Client: My target is the lipoarabinomannan carrier protein LprG from Mycolicibacterium hassiacum: CSKSEESTATDLPDAATLLQQSAETTRGESSVHLLLRTTGELEELPIHSLEGDLTNTPAVAAEGKTTVTVMGQKVEDMPFVVADGDLYAALFGDAISLIGPAADIYDVGAILDPERGLANVLSNFSDAKSVDREKVNDVETVKITGKVSADAVNRIAPQLAVQDAVGGTAWIADGGDHELVQVQLEPRDGVTVTMTLSDWGKPVTVTKPAA

The starting design is a 63-residue minibinder: SKEKKPADEQFLRLVKLAKEELKKVKDPKSKKRIIGYLKYFLDNYKVPDPEYLEKVIEEAENQ

Here is the predicted structure of the unmutated complex.
């Protein structure tokens, strides 16, 4: 029977169905551990890497570390906190200090927002194809390639200001609630933004730094 | 390009913070980083008072 033949590529789940299931799951999540990495020249979003915990409950907050270029200086593993709409970071020295409104650099609240963030990205793939199975962070995933609408890209990362749909790849857990494990956007040739996601729904408590 | 950029309000706020932090910092590594921020601003942007900013940088480098 044809079912007993080698078939990993031909027996892959339907991409549109998985994307919709993952979008619904992601829309219901209130917290996540994020690893973000970029490659290539991306001056409009000068975050080289970021690792942190994000929550929207009881309010938008985040904490972690980031390697970023600010005013021509690469600052490696800079500690940061986002709370009450403000960014705190060790930008000028070892101590975390108030920098200003987080949205002046990047509104981290967008990532978990059901209308601006990852759930919206997953809902706005076109030409989507399941292309392989792959382990990411020890999770068996289905890899889906396609294009993400310019609107969805610009909602999660307005700094990119893309004019056309962007190449996108999603790695969605093959089982369970089909949690998003990784997404990669290619705003232009040679440039990628990759977000790897874990610990969905694990409670996150962020303490605002002393002034 | 060959002309310096205008600075927006958020950028000027960051520069103001950098100047304030420069007055407080004692650590040589942090001082060098902040001086680097101010030099970048001077080199790439239309600065409201460039002679004053140059003086601030020079004084910091001599301490």

What is the site like?

Consultant: The target offers a hydrophobic patch around Met71, Leu91, Phe92 and Ile99, with acidic Asp94 and Asp104 nearby. The binder's first helix puts Phe11 and Leu14 against Met71, and Leu17, Ala18 and Glu21 against Phe92. Its second helix contributes Arg33, Ile34, Tyr37 and Tyr40. All structures and outcomes here are computed predictions, untested by experiment.

Client: What does Ala18Ser do in the binder?

Consultant: Predicted affinity is essentially unchanged, so the starting design remains the reference for mutations and comparisons. Alanine rests against the target's Phe92, whereas the more polar serine only grazes it and Met71.

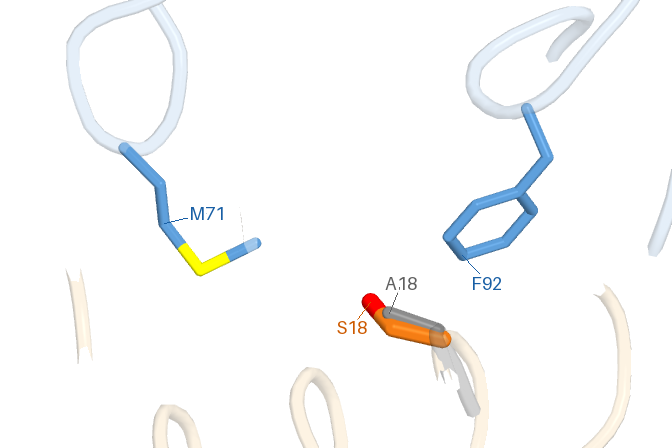
Ala18Ser near target Met71 and Phe92, with the old side chain gray, the new one orange and target residues blue. Only one of the repeated predictions is pictured each time, with dashes for its possible hydrogen bonds; a bond that most other predictions lack is treated as absent in the text.

Client: And Arg13His/Leu14Met?

Consultant: Predicted affinity falls. Met14 keeps the contact with target Met71 and adds Ile99, but His13 loses arginine's salt bridge to Asp104. That loss may contribute, though the paired mutations cannot be judged separately.

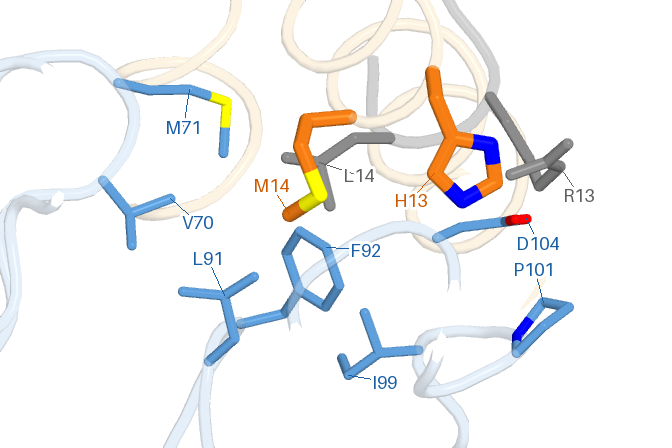
Arg13His/Leu14Met with target residues including Met71, Ile99 and Asp104.

Client: How does Glu21Thr/Arg33Ile fare?

Consultant: It is predicted to be very damaging. In the reference, Glu21 lies against target Phe92 and Arg33 hydrogen-bonds to the Leu91 backbone. Isoleucine's side chain cannot make that bond, but the candidate has no reliable placement to explain the result.

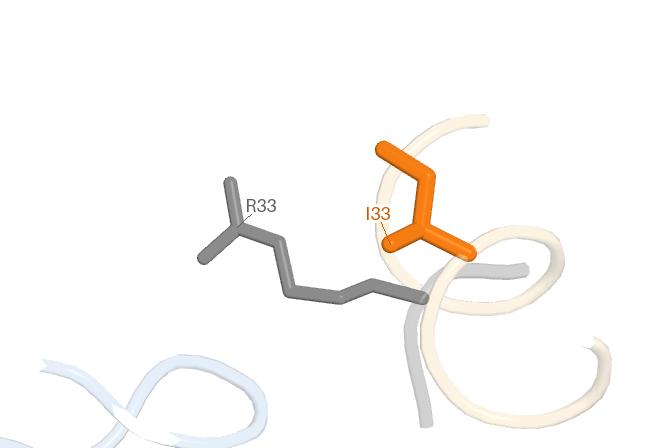
Arg33Ile, with the old binder laid onto the new pose and no target residue close enough to draw.

Client: What about Leu17Trp?

Consultant: Predicted affinity decreases sharply. Leucine fits against the target's Phe92 and Ile99, and with tryptophan the binding mode becomes uncertain. The much larger ring may not fit there.

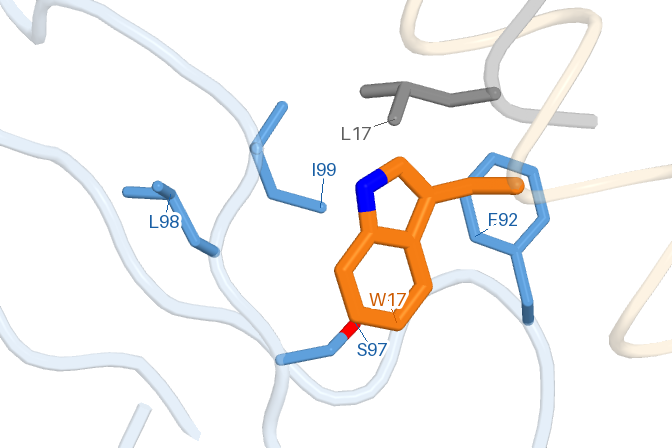
Leu17Trp beside target Phe92, Ser97, Leu98 and Ile99.

Client: What happens with Tyr37Ile?

Consultant: Predicted affinity rises, and this candidate becomes the reference. Isoleucine gives up a hydrogen bond to the target's Leu91 backbone but still touches Met71, Gln73, Leu91 and Phe92, suggesting that a compact hydrophobe suits this spot. Meanwhile, binder Arg13 trades its Asp104 salt bridge for backbone hydrogen bonds to Leu98 and Ile99.

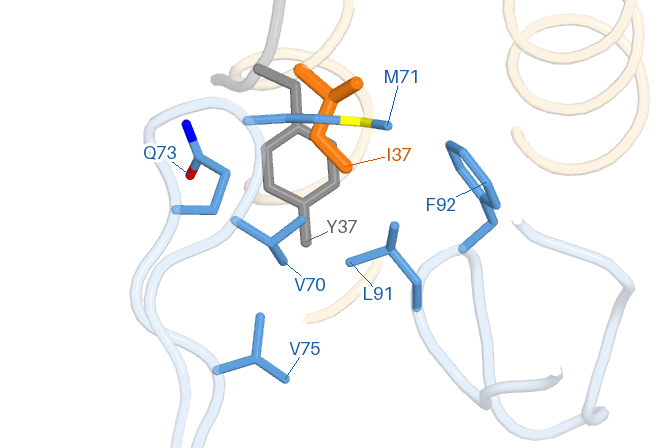
Tyr37Ile among target residues including Met71, Gln73, Leu91 and Phe92.

Client: And Tyr40Leu?

Consultant: Predicted affinity falls steeply. Tyrosine covers the target's loop at Met71 and Gly72, perhaps with a flat surface that leucine cannot supply. The new arrangement is too uncertain to interpret.

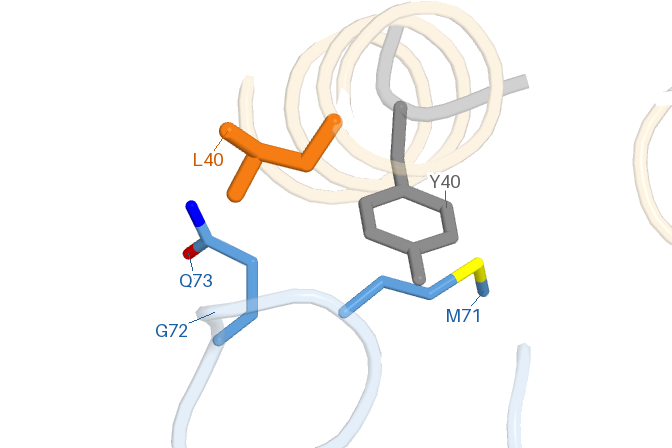
Tyr40Leu beside target Met71, Gly72 and Gln73.

Client: What does Ile34Leu do?

Consultant: It is predicted to be highly damaging. Ile34 contacts target Phe92, while the leucine candidate cannot be placed with confidence. These side chains are equal in size, so their branching may matter.

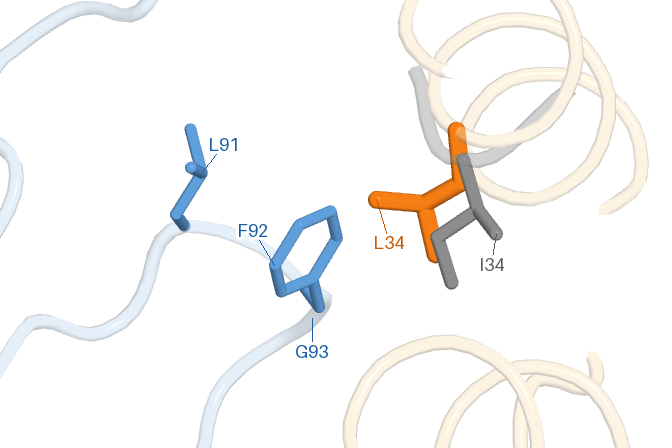
Ile34Leu near target Leu91, Phe92 and Gly93.

Client: How about Leu14Trp/Arg33Trp?

Consultant: There is a large decrease in predicted affinity. In the current reference, Leu14 meets target Phe92 and Ile99, while Arg33 lies along Gln73, Val75 and Leu91 and keeps its backbone bond. The tryptophans may crowd the interface, but no dependable structure emerges, and neither can be blamed alone.

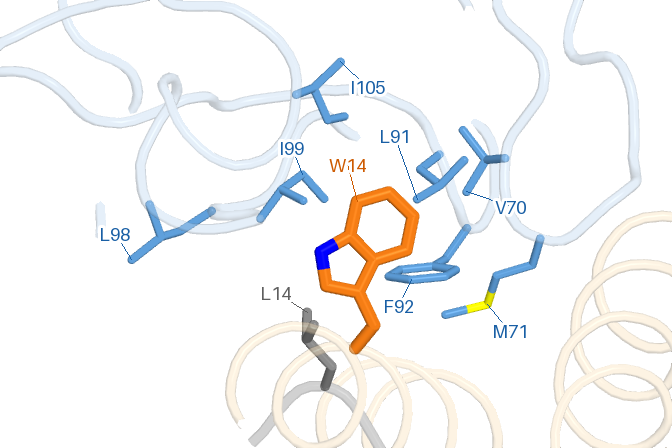
Leu14Trp among target residues including Met71, Leu91, Phe92 and Ile99.

Client: And Arg33Lys/Gly36Met?

Consultant: Predicted affinity falls far below the reference's, leaving the pose unresolved. Lysine keeps the charge but may miss arginine's bond to target Leu91, and methionine adds bulk where glycine just brushes Gln73. Either could be responsible.

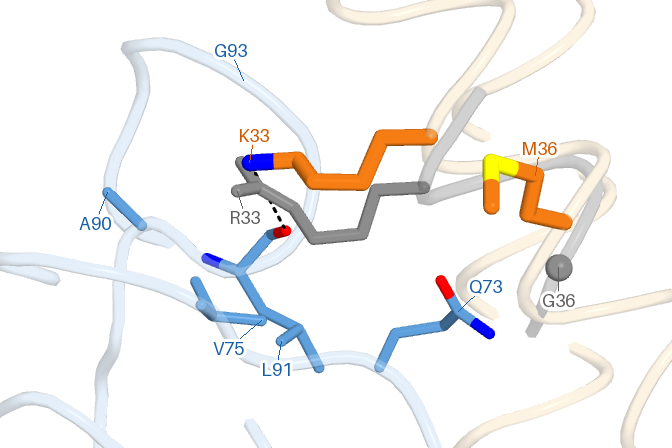
Arg33Lys/Gly36Met with target residues including Gln73, Val75 and Leu91.

Client: What about Ser30Leu?

Consultant: This is predicted to be advantageous, and it joins Ile37 in the reference. Serine scarcely reaches the target's Gly93, whereas leucine settles against both Phe92 and Gly93. The added nonpolar coverage seems to outweigh binder Ile34 losing its Phe92 contact.

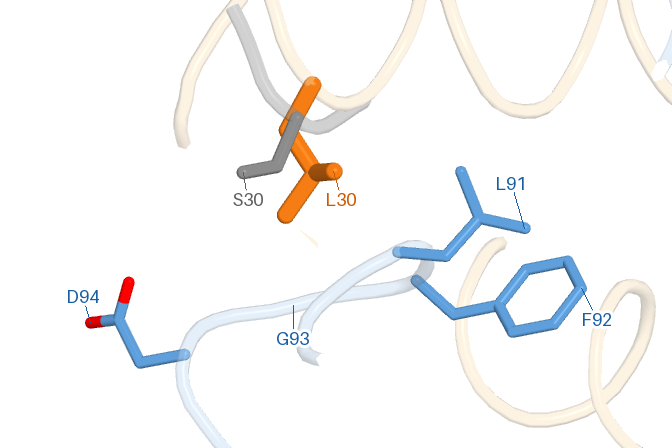
Ser30Leu beside target Leu91, Phe92, Gly93 and Asp94.

Client: How does Leu14Phe/Leu30Tyr fare?

Consultant: Predicted affinity increases, and both mutations enter the reference. Phe14 retains target Phe92 and Ile99 and extends to Val70, Met71 and Leu91. Tyr30 spans the loop from Leu91 to Asp94, hydrogen-bonding to both the side chain and backbone of Asp94. Binder Arg13 also returns to its Asp104 salt bridge. Both rings plausibly help, but their shares are unknown.

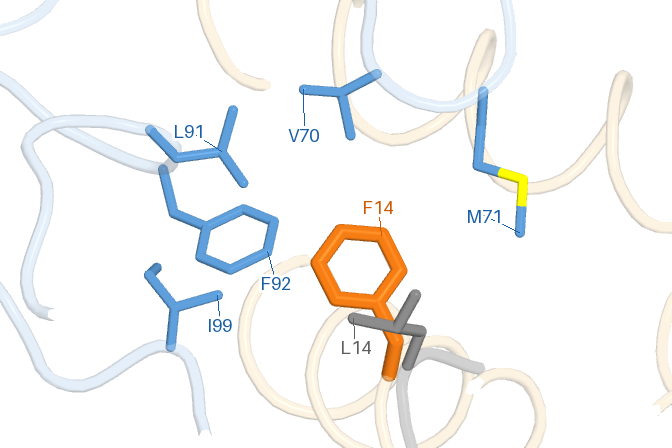
Leu14Phe, with the old binder laid onto the new pose, among target Val70, Met71, Leu91, Phe92 and Ile99.

Client: And Glu21His?

Consultant: It is predicted to be tolerated, with no clear gain, so the reference keeps Glu21. Either residue leans on target Phe92, which suggests this contact does not need a negative charge.

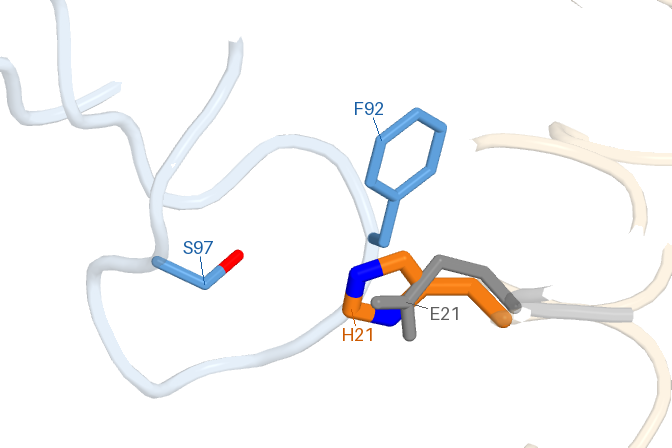
Glu21His near target Phe92 and Ser97.

Client: What happens with Tyr40Met?

Consultant: Predicted affinity decreases greatly. Methionine still touches target Met71 and Gly72, so its own contacts do not explain the drop. Binder Phe11 and Phe14 both lose Met71, hinting that tyrosine helps organize the packing around it.

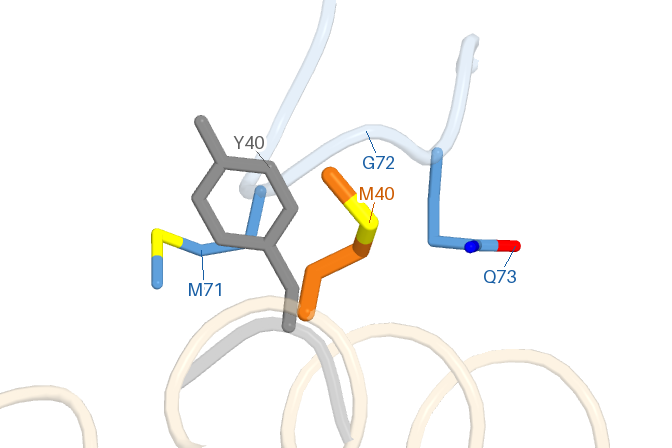
Tyr40Met beside target Met71, Gly72 and Gln73.

Client: What does Tyr40Leu do on this reference?

Consultant: Again, it is predicted to be severely damaging. Leucine keeps target Met71 but loses Gly72. Binder Phe11 and Phe14 also lose Met71, and Leu17 loses Ile99. Hydrophobicity alone appears insufficient at position 40.

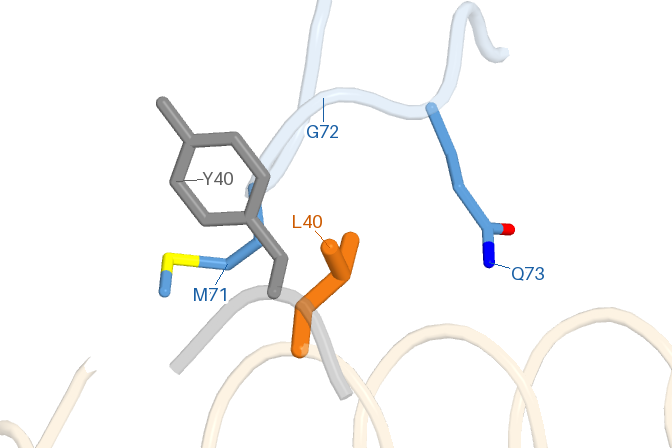
Tyr40Leu with target Met71, Gly72 and Gln73.

Client: How about Tyr30Lys?

Consultant: Predicted affinity falls sharply. Lysine forms a salt bridge with target Asp94, but tyrosine's packing along the loop disappears, the binder shifts, and its Arg13 leaves Asp104. Pairing charges apparently cannot replace the ring's broad contact and hydrogen bonds.

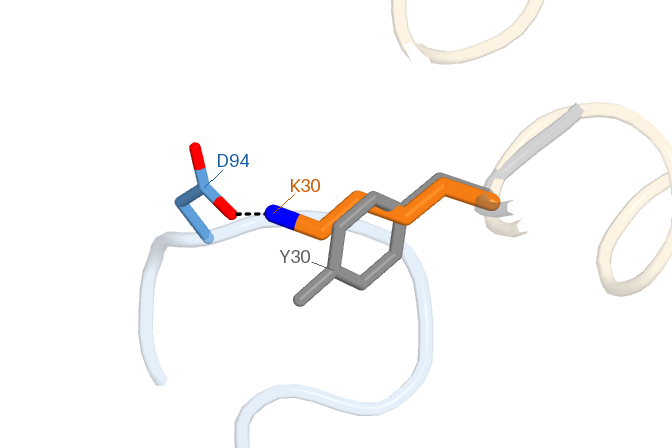
Tyr30Lys near target Asp94, with the old binder laid onto the new pose.

Client: And Glu21Ile/Ile37Gln?

Consultant: Predicted affinity decreases by a wide margin. In the reference, Glu21 meets target Phe92, and Ile37 now meets Met71 and Gln73. A polar amide may be unwelcome at position 37, but the candidate's placement is uncertain and Ile21 could also contribute.

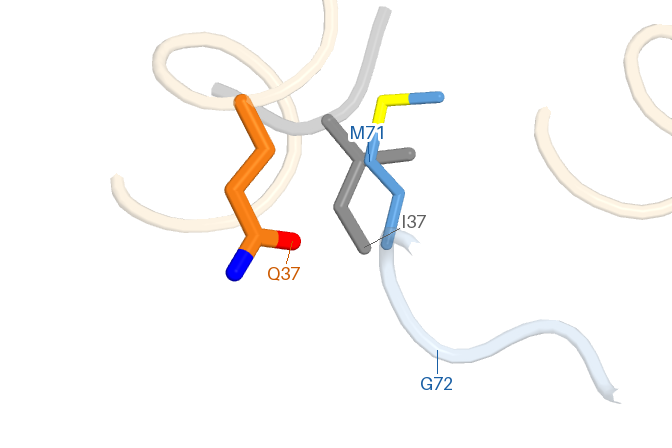
Ile37Gln near target Met71 and Gly72, with the old binder laid onto the new pose.

Client: Which design comes out best?

Consultant: The one carrying Leu14Phe/Ser30Tyr/Tyr37Ile, with a confidently modelled interface and predicted affinity far above the start: SKEKKPADEQFLRFVKLAKEELKKVKDPKYKKRIIGILKYFLDNYKVPDPEYLEKVIEEAENQ

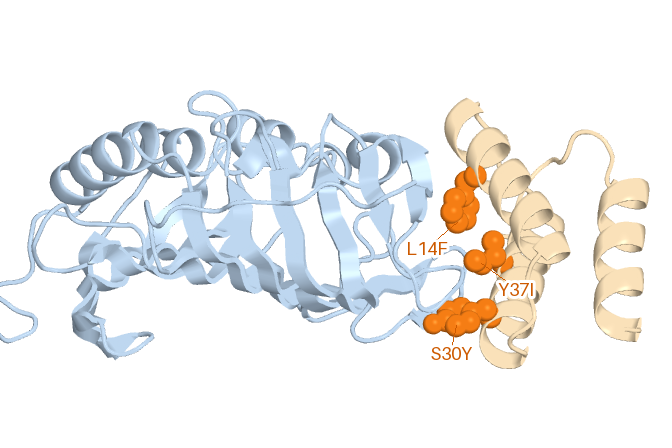
The final complex, with the target pale blue, the binder pale orange and the Leu14Phe/Ser30Tyr/Tyr37Ile side chains as orange spheres.

Client: So what does this target want from a binder?

Consultant: The predictions favor closely fitted nonpolar coverage of the target's Met71, Leu91, Phe92 and Ile99. On the binder's first helix, that means an aromatic Phe14 beside a moderately sized Leu17. On the second, they favor Tyr30 for packing and hydrogen bonds to target Asp94, branched isoleucines at 34 and 37, and Tyr40 over target Met71 and Gly72. Arg13 and Arg33 supply polar links to target Asp104 and the Leu91 backbone, though the case for keeping them rests on paired mutations. Serine at 18 and histidine at 21 appear tolerated.

The predictions argue against tryptophan at 17, lysine at 30, leucine at 34, and leucine or methionine at 40. Tryptophans at 14 and 33 and glutamine at 37 are also disfavored, at least in these combinations. Even among hydrophobic residues, the predicted preference is for a particular shape at each position.